Student: Which part of the target, a bacterial glutaredoxin, does this nanobody cover? These are the two starting sequences, and I assume residues are simply counted along each chain.
Target: MQPVTLYATATCPYCHRAEQLLAQKGVADVTLIRVDLDADARQRMVTVTGRRTVPQIFVGDTHVGGYDDLAALERAGKLDLLLAGA
Starting nanobody: QVQLVESGGGSVQAGGSLRLSCAASGRTERYSLMAWFRQAPGKERENVAVIIINSGSTYYAESVKGRFTISRDNAKNTVYLQMNSLKPEDTAVYYCAAEAPHPDGTSYFVDFDYWGQGTQVTVSS

Modelled complex:
């Protein structure tokens, strides 16, 4: 199972939705990076993704994007394959 | 164009309460989230509460959970922050902010699209 990383804040509604979807898919070990608590992590997210918004979701080295991108992979039946490391 | 005007700030003793208001005008149908931020002297601005306008769902920073309540009055295009059990560390300028939906299901966390001018809250012990 590929590692999952979630850049997030405490108040972000889409971050909570992403956590819920990942839990529904059985992902037990999500690395949560709190960019509201860690300015260096915030800057790394911007550097890696070019984005200043949350959530930003990675499965392994693959940048999935935000919640809508994650949900689209699930609706298309592709999220299980990505999690498995194809 | 959206304009946000905060009111209701002031000075209170620790343990007291204040209610902030944020009146929105202009094209208010163009944003989906409203939030309160605060900034104390020498600190970064932090998000304290968010409300989704359509559903009324609310989210809070850990430092204010159980003490602050964000709410809305859709008829007046107004969002409120009820602040109870205030502590000296709640002293800050409080800002109202609003954000349009992002197509990828994300939001800004410190850089919303529209901002008010801020209202001072001072809590003395």
């Amino acid at each position: 199972m590929q590692p999952v990383t979630l850049y997030a804040t405490a108040t972000c509604p889409y971050c909570h939705r992403a956590e819920q979807l990942l839990a529904q898919k059985g992902v037990a070990d999500v690395t949560l990076i709190r960019v509201d608590l860690d300015a260096d992590a915030r800057q790394r997210m911007v550097t890696v993704t070019g984005r200043r918004t949350v959530p930003q979701i990675f499965v392994g080295d693959t940048h999935v994007g935000g919640y809508d991108d994650l949900a689209a992979l699930e609706r298309a039946g592709k999220l299980d394959l990505l999690l498995a490391g194809a | 164009q959206v304009q946000l005007v905060e009111s209701g700030g002031g000075s209170v003793q620790a343990g007291g309460s204040l209610r902030l208001s944020c009146a929105a005008s202009g094209r208010t149908e163009r944003y989906s989230l409203m939030a309160w931020f605060r900034q104390a002297p020498g600190k970064e601005r932090e998000n304290v509460a968010v409300i989704i306008i359509n559903s009324g769902s609310t989210y809070y920073a850990e430092s204010v959970k159980g003490r602050f309540t964000i709410s809305r009055d859709n008829a007046k295009n107004t969002v409120y922050l009820q602040m109870n059990s205030l502590k000296p560390e709640d002293t800050a300028v409080y800002y109202c902010a609003a954000e349009a939906p992002h197509p990828d299901g994300t939001s800004y966390f410190v850089d919303f699209d529209y901002w008010g001018q801020g209202t001072q809250v001072t809590v003395s012990s």

Tutor: Yes, the numbering is sequential. Glutaredoxins are small redox enzymes, and the nanobody covers the active-site motif, C12 to C15, and the loops around it. Three target regions matter: T11, P13, Y14 and H16 at the motif; the loop from R51 to P55; and the stretch from G66 to D69. Arginines R17, R34, R42, R51 and R52 make much of this surface positive.

The nanobody meets it with framework, CDR2 and CDR3 residues. Its E44, E62, D104 and D111 form salt bridges with the target's R42, R34, R51 and R52. N47, V50, I52 and Y59 cover T11 and P13, with Y59 also reaching H16. In CDR3, G105 and S107 pair backbone to backbone with the target's Y67 and V54, T106 hydrogen-bonds to T53, and F109 sits among T9, V35, R42, M45 and V54. All of this is computed: both the structures and the binding effects are predictions, and none has been measured.

Student: The first round takes S107, in CDR3, and makes the replacement S107->R. What does that do?

Tutor: It is strongly disfavored by the calculation, so the parent sequence stays as it is. S107 rests against the target's Y14, and its backbone hydrogen-bonds with the backbone of V54. With R107 the model finds no placement it can trust, so there are no new contacts to read. Arginine is much larger than serine, so crowding is a plausible cause.

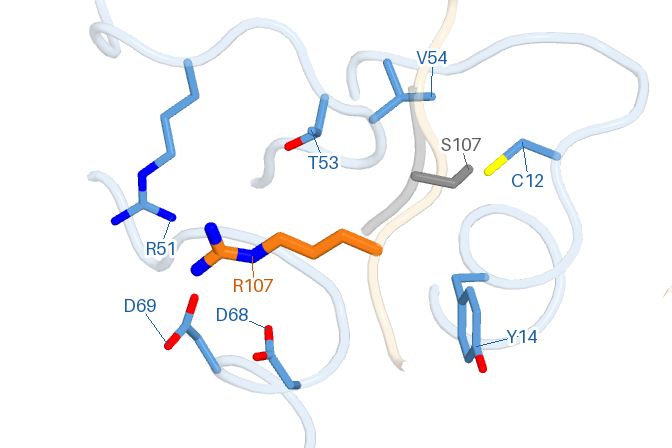
S107->R in close-up, with the old side chain gray, the new one orange and target residues C12, Y14, R51, T53, V54, D68 and D69 blue. The close-ups each come from a single predicted structure, whose polar contacts are dashed; the text counts only contacts that most of the models share.

Student: Next door in CDR3, how does Y108->E fare?

Tutor: It is a better predicted binder, and E108 is carried into the parent sequence. Y108 lies against the target's R52 and T53, while E108 keeps only T53. Elsewhere, the nanobody's L33 now touches P13. The contacts at position 108 itself shrink, so they don't explain the gain. A negative charge near an arginine-rich loop may help, but the model shows no salt bridge from E108.

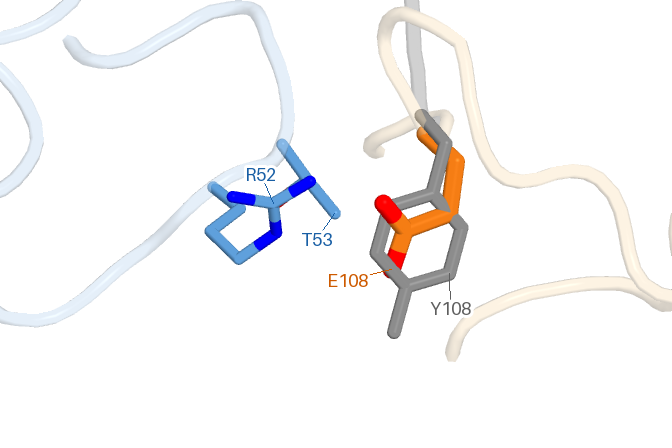
Y108->E in close-up, beside target residues R52 and T53.

Student: L33 is in CDR1. What if the new parent sequence takes L33->M?

Tutor: The modelled interaction gets weaker, so L33 stays. L33 touches the target's P13; M33 loses that and comes only marginally near Y14. S107 also loses its contact with Y14. Both side chains are nonpolar, so the likelier problem is shape: the longer, more flexible methionine seems to fit less well here.

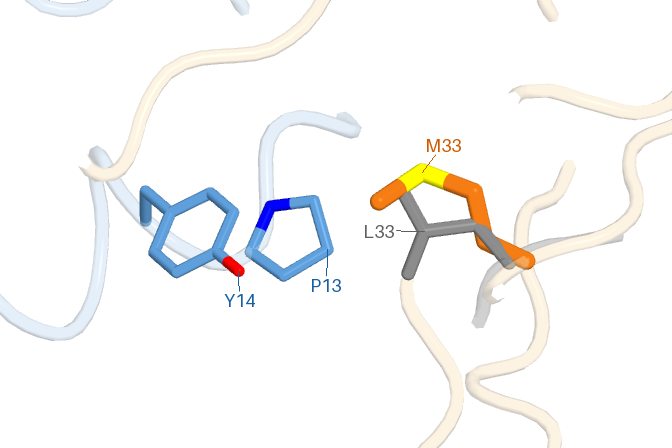
L33->M in close-up, beside target residues P13 and Y14.

Student: Now CDR2, with I52->E. Does a charge work there?

Tutor: By the score it is far superior, and E52 joins E108 in the parent sequence. I52 only lies against the target's P13. E52 keeps that contact and adds a salt bridge with R17. The likely reason is plain charge pairing: an acid now faces a basic residue that the isoleucine could not engage.

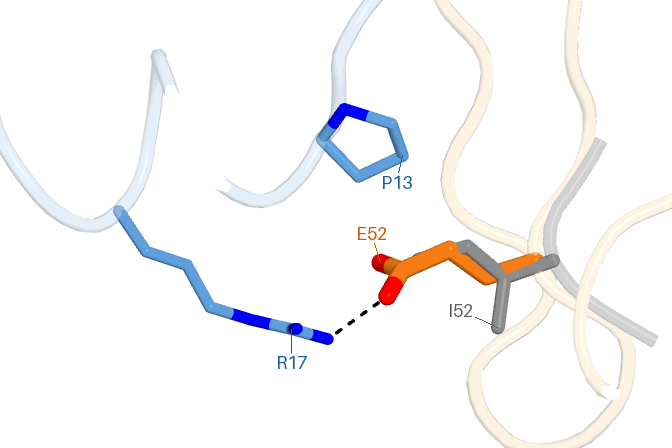
I52->E in close-up, beside target residues P13 and R17.

Student: Back to position 107, this time with S107->G. Does taking the side chain away help?

Tutor: No, it is a much poorer predicted binder, and S107 remains. Again the model reaches no dependable pose. Glycine lacks the side chain that meets the target's Y14, and it makes the backbone more flexible, which may unsettle the pairing with V54. So the trouble at this position isn't only a matter of too much bulk.

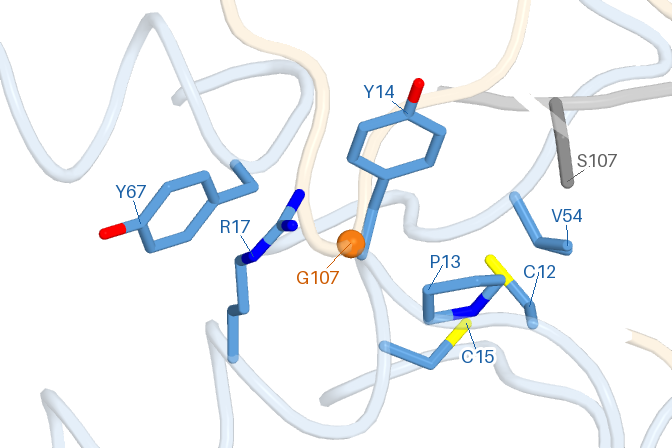
S107->G laid onto the earlier design's pose, beside target residues C12, P13, Y14, C15, R17, V54 and Y67.

Student: Y59 sits in CDR2. What about Y59->K?

Tutor: The calculation disfavors it heavily, and Y59 is kept. The tyrosine covers the target's T11, P13 and H16; K59 holds T11 and H16 but drops P13. The salt bridge between the nanobody's E44 and the target's R42 disappears too. Losing the aromatic ring probably matters, since a lysine chain offers no flat face to these residues.

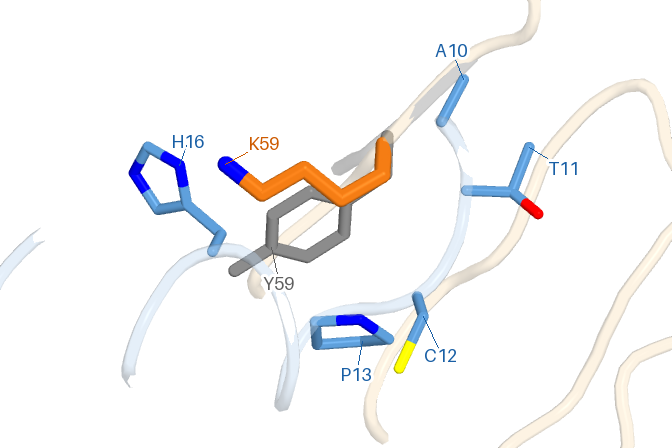
Y59->K in close-up, beside target residues A10, T11, C12, P13 and H16.

Student: With so many arginines on the target, how does S107->D do?

Tutor: It is far inferior by the score, so the serine stays. The model can't place this variant reliably either, which leaves the contacts with Y14 and V54 unsupported. Aspartate is both larger than serine and charged, and this round alone can't say which property hurts.

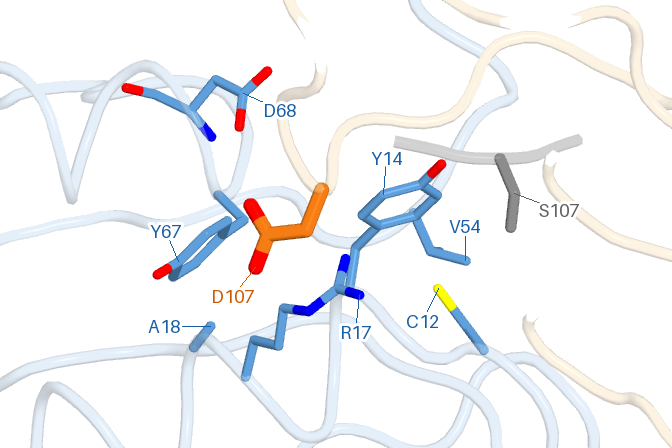
S107->D laid onto the earlier design's pose, beside target residues C12, Y14, R17, A18, V54, Y67 and D68.

Student: And P103->D, near the start of that same CDR3 stretch?

Tutor: It leaves the prediction essentially unchanged, and the parent sequence keeps P103. Proline and aspartate alike only graze the target's D68. A residue with so little contact probably has little influence, whatever its chemistry.

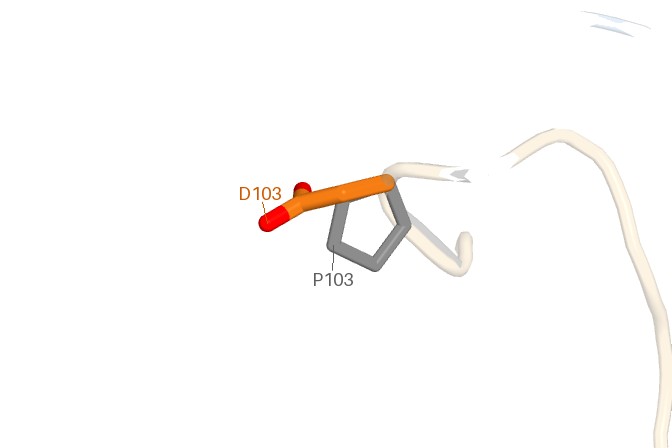
P103->D in close-up, with no target residue near enough to be drawn.

Student: What if E108->Y puts the original tyrosine back, now that E52 is present?

Tutor: The score hardly moves, and E108 stays. Y108 recovers its contact with the target's R52 and keeps T53, yet the prediction is no better for it. This tempers the lesson of the earlier swap: glutamate looked better when position 52 was isoleucine, but with E52 in place the two residues are about equal. The contacts don't show why.

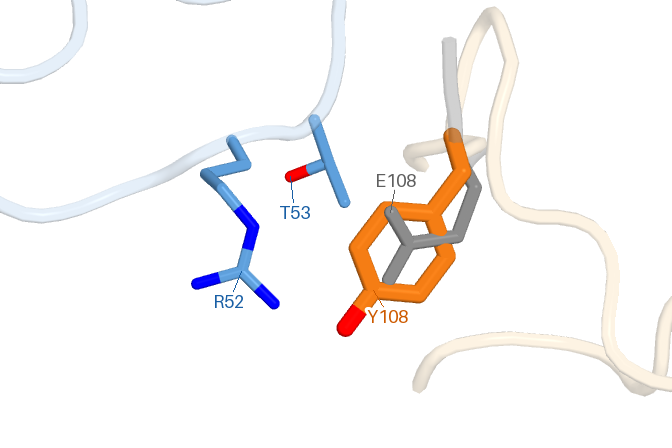
E108->Y in close-up, beside target residues R52 and T53.

Student: Suppose CDR2 takes a small polar residue instead, Y59->S.

Tutor: That is a far poorer predicted binder, so Y59 stays. S59 keeps only T11 of the three target residues. The E44 salt bridge with R42 goes, as does E52's contact with P13. The nanobody's S32 gains a hydrogen bond to Y14, and L33 now touches Y14, but these don't make up the loss. Serine is probably too small to cover what the tyrosine covers.

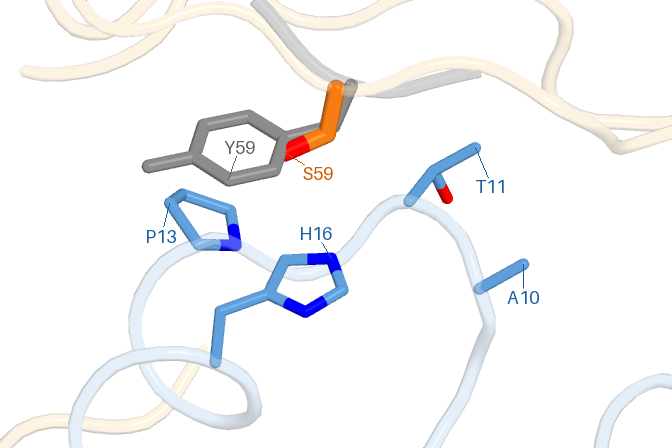
Y59->S in close-up, beside target residues A10, T11, P13 and H16.

Student: In CDR1, how does L33->I compare?

Tutor: It makes no real difference to the prediction, and L33 is retained. I33 still touches the target's P13 and adds Y14. Leucine and isoleucine are similar in size and equally greasy, which fits the flat result. The methionine variant, by contrast, lost P13.

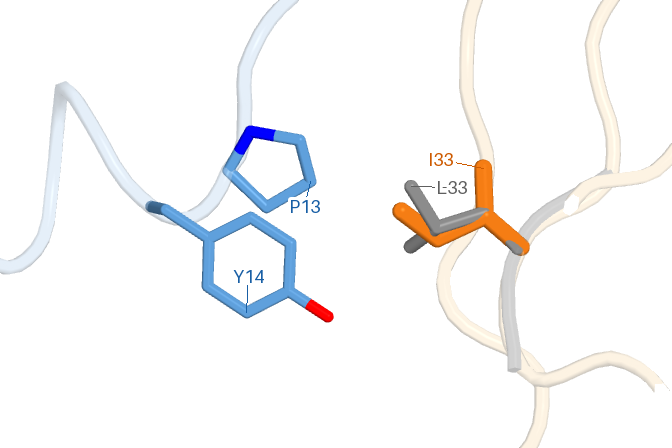
L33->I in close-up, beside target residues P13 and Y14.

Student: Would a longer, uncharged side chain suit position 107, as in S107->Q?

Tutor: The modelled interaction gets much weaker, and S107 stays. Once more no trustworthy pose emerges. Glutamine is polar like serine but considerably longer, so polarity alone evidently doesn't satisfy this spot next to Y14.

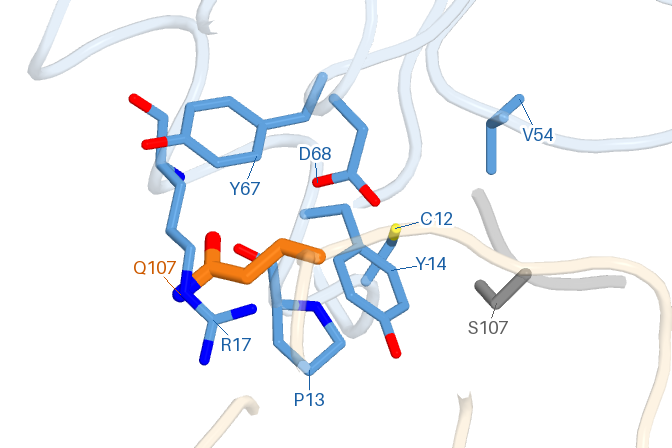
S107->Q laid onto the earlier design's pose, beside target residues C12, P13, Y14, R17, V54, Y67 and D68.

Student: F109 is also in CDR3. What does F109->S do?

Tutor: It is disfavored by a wide margin, so F109 stays. In the current parent sequence, the phenylalanine touches the target's T9, V35, D36 and R42. S109 loses all four and only skims R52 and T53. The damage spreads: D104 loses its salt bridge with R51 and its backbone bond with D68, and G105 loses its backbone bond with Y67. New contacts from T106 to Y14 and D68, and from E108 to C12, don't compensate. The large aromatic side chain seems to help anchor the loop.

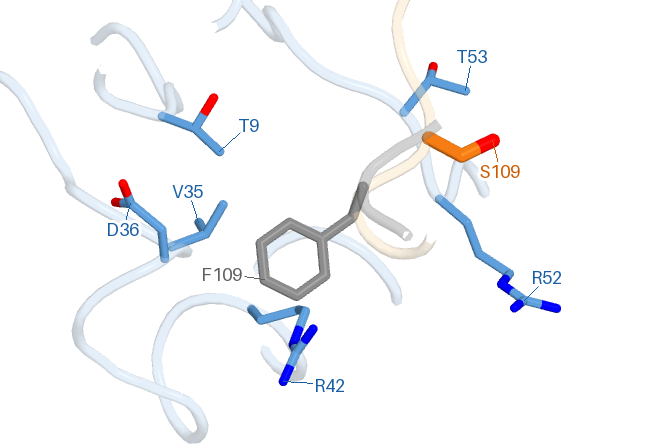
F109->S in close-up, beside target residues T9, V35, D36, R42, R52 and T53.

Student: S107->N is a smaller step from serine. Is it tolerated?

Tutor: No, it is far inferior by the score, and the serine is kept. The model again fails to commit to a pose. Asparagine is close to aspartate in size but neutral, so a negative charge isn't needed to cause the failure. Even modest extra bulk may be too much.

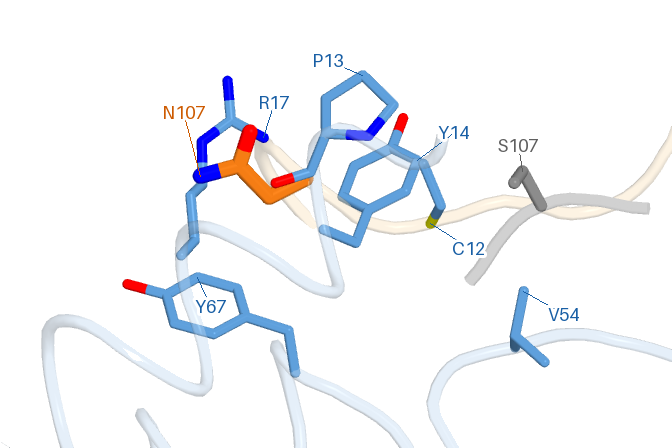
S107->N laid onto the earlier design's pose, beside target residues C12, P13, Y14, R17, V54 and Y67.

Student: And Y59->R, which is long and can hydrogen-bond?

Tutor: It is a poorer predicted binder, though by less than the lysine or serine variants, and Y59 stays. R59 keeps T11, P13 and H16, and adds hydrogen bonds to H16 and to the backbone of A10. But E44 again loses its salt bridge with R42, and L33 trades P13 for Y14. Extra local bonds evidently don't replace the aromatic ring and the arrangement around it.

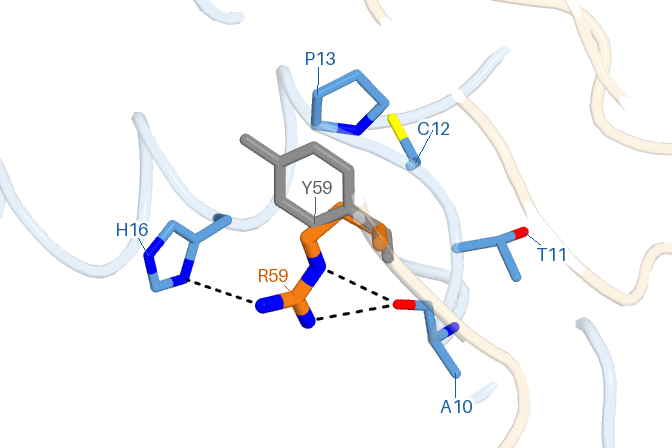
Y59->R in close-up, beside target residues A10, T11, C12, P13 and H16.

Student: Last, F109->Y keeps the ring and adds a hydroxyl. Does that pass?

Tutor: It doesn't: the calculation strongly disfavors it, and F109 remains. No reliable pose comes out, so the contacts can't say why. Since the ring is retained, the added polar hydroxyl is the likely problem.

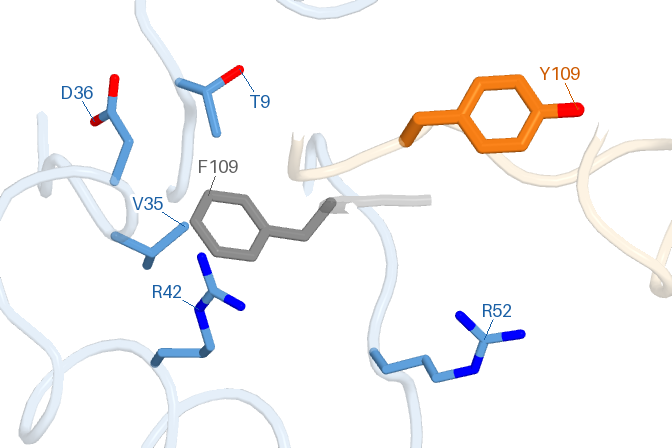
F109->Y in close-up, beside target residues T9, V35, D36, R42 and R52.

Student: So which sequence stands at the end?

Tutor: The one carrying I52->E + Y108->E, a far better predicted binder than the starting nanobody.
Best design: QVQLVESGGGSVQAGGSLRLSCAASGRTERYSLMAWFRQAPGKERENVAVIEINSGSTYYAESVKGRFTISRDNAKNTVYLQMNSLKPEDTAVYYCAAEAPHPDGTSEFVDFDYWGQGTQVTVSS

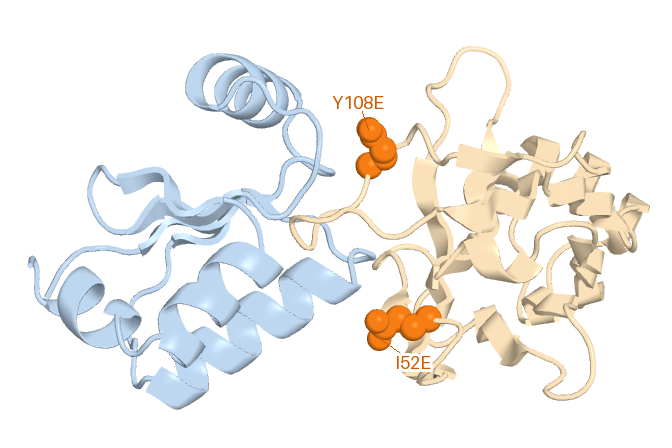
The whole final complex, with the target pale blue, the binder pale orange and the side chains that differ from the start shown as orange spheres.

Student: What does this target want from a binder, then?

Tutor: The predictions favor acids facing its arginines. E52, paired with R17, is the clearest case. E44, E62 and D104 pair with R42, R34 and R51, though none of those three was itself replaced. The case for E108 is weaker, because tyrosine does equally well once E52 is there.

Position 59 calls for tyrosine over T11, P13 and H16; lysine, serine and arginine all score lower, and all lose the E44 salt bridge. Position 109 wants phenylalanine: serine is too small, and even tyrosine fails. Position 33 suits a compact greasy residue, leucine or isoleucine, against P13, rather than methionine.

Position 107 is the strictest. Serine fits beside Y14, while glycine and every larger residue tried, charged or neutral, cost the model its confident placement. Position 103 hardly matters, at least for proline versus aspartate. So the predictions favor leaving S107, F109 and Y59 alone, and looking for gains where an acid can reach an unpaired arginine.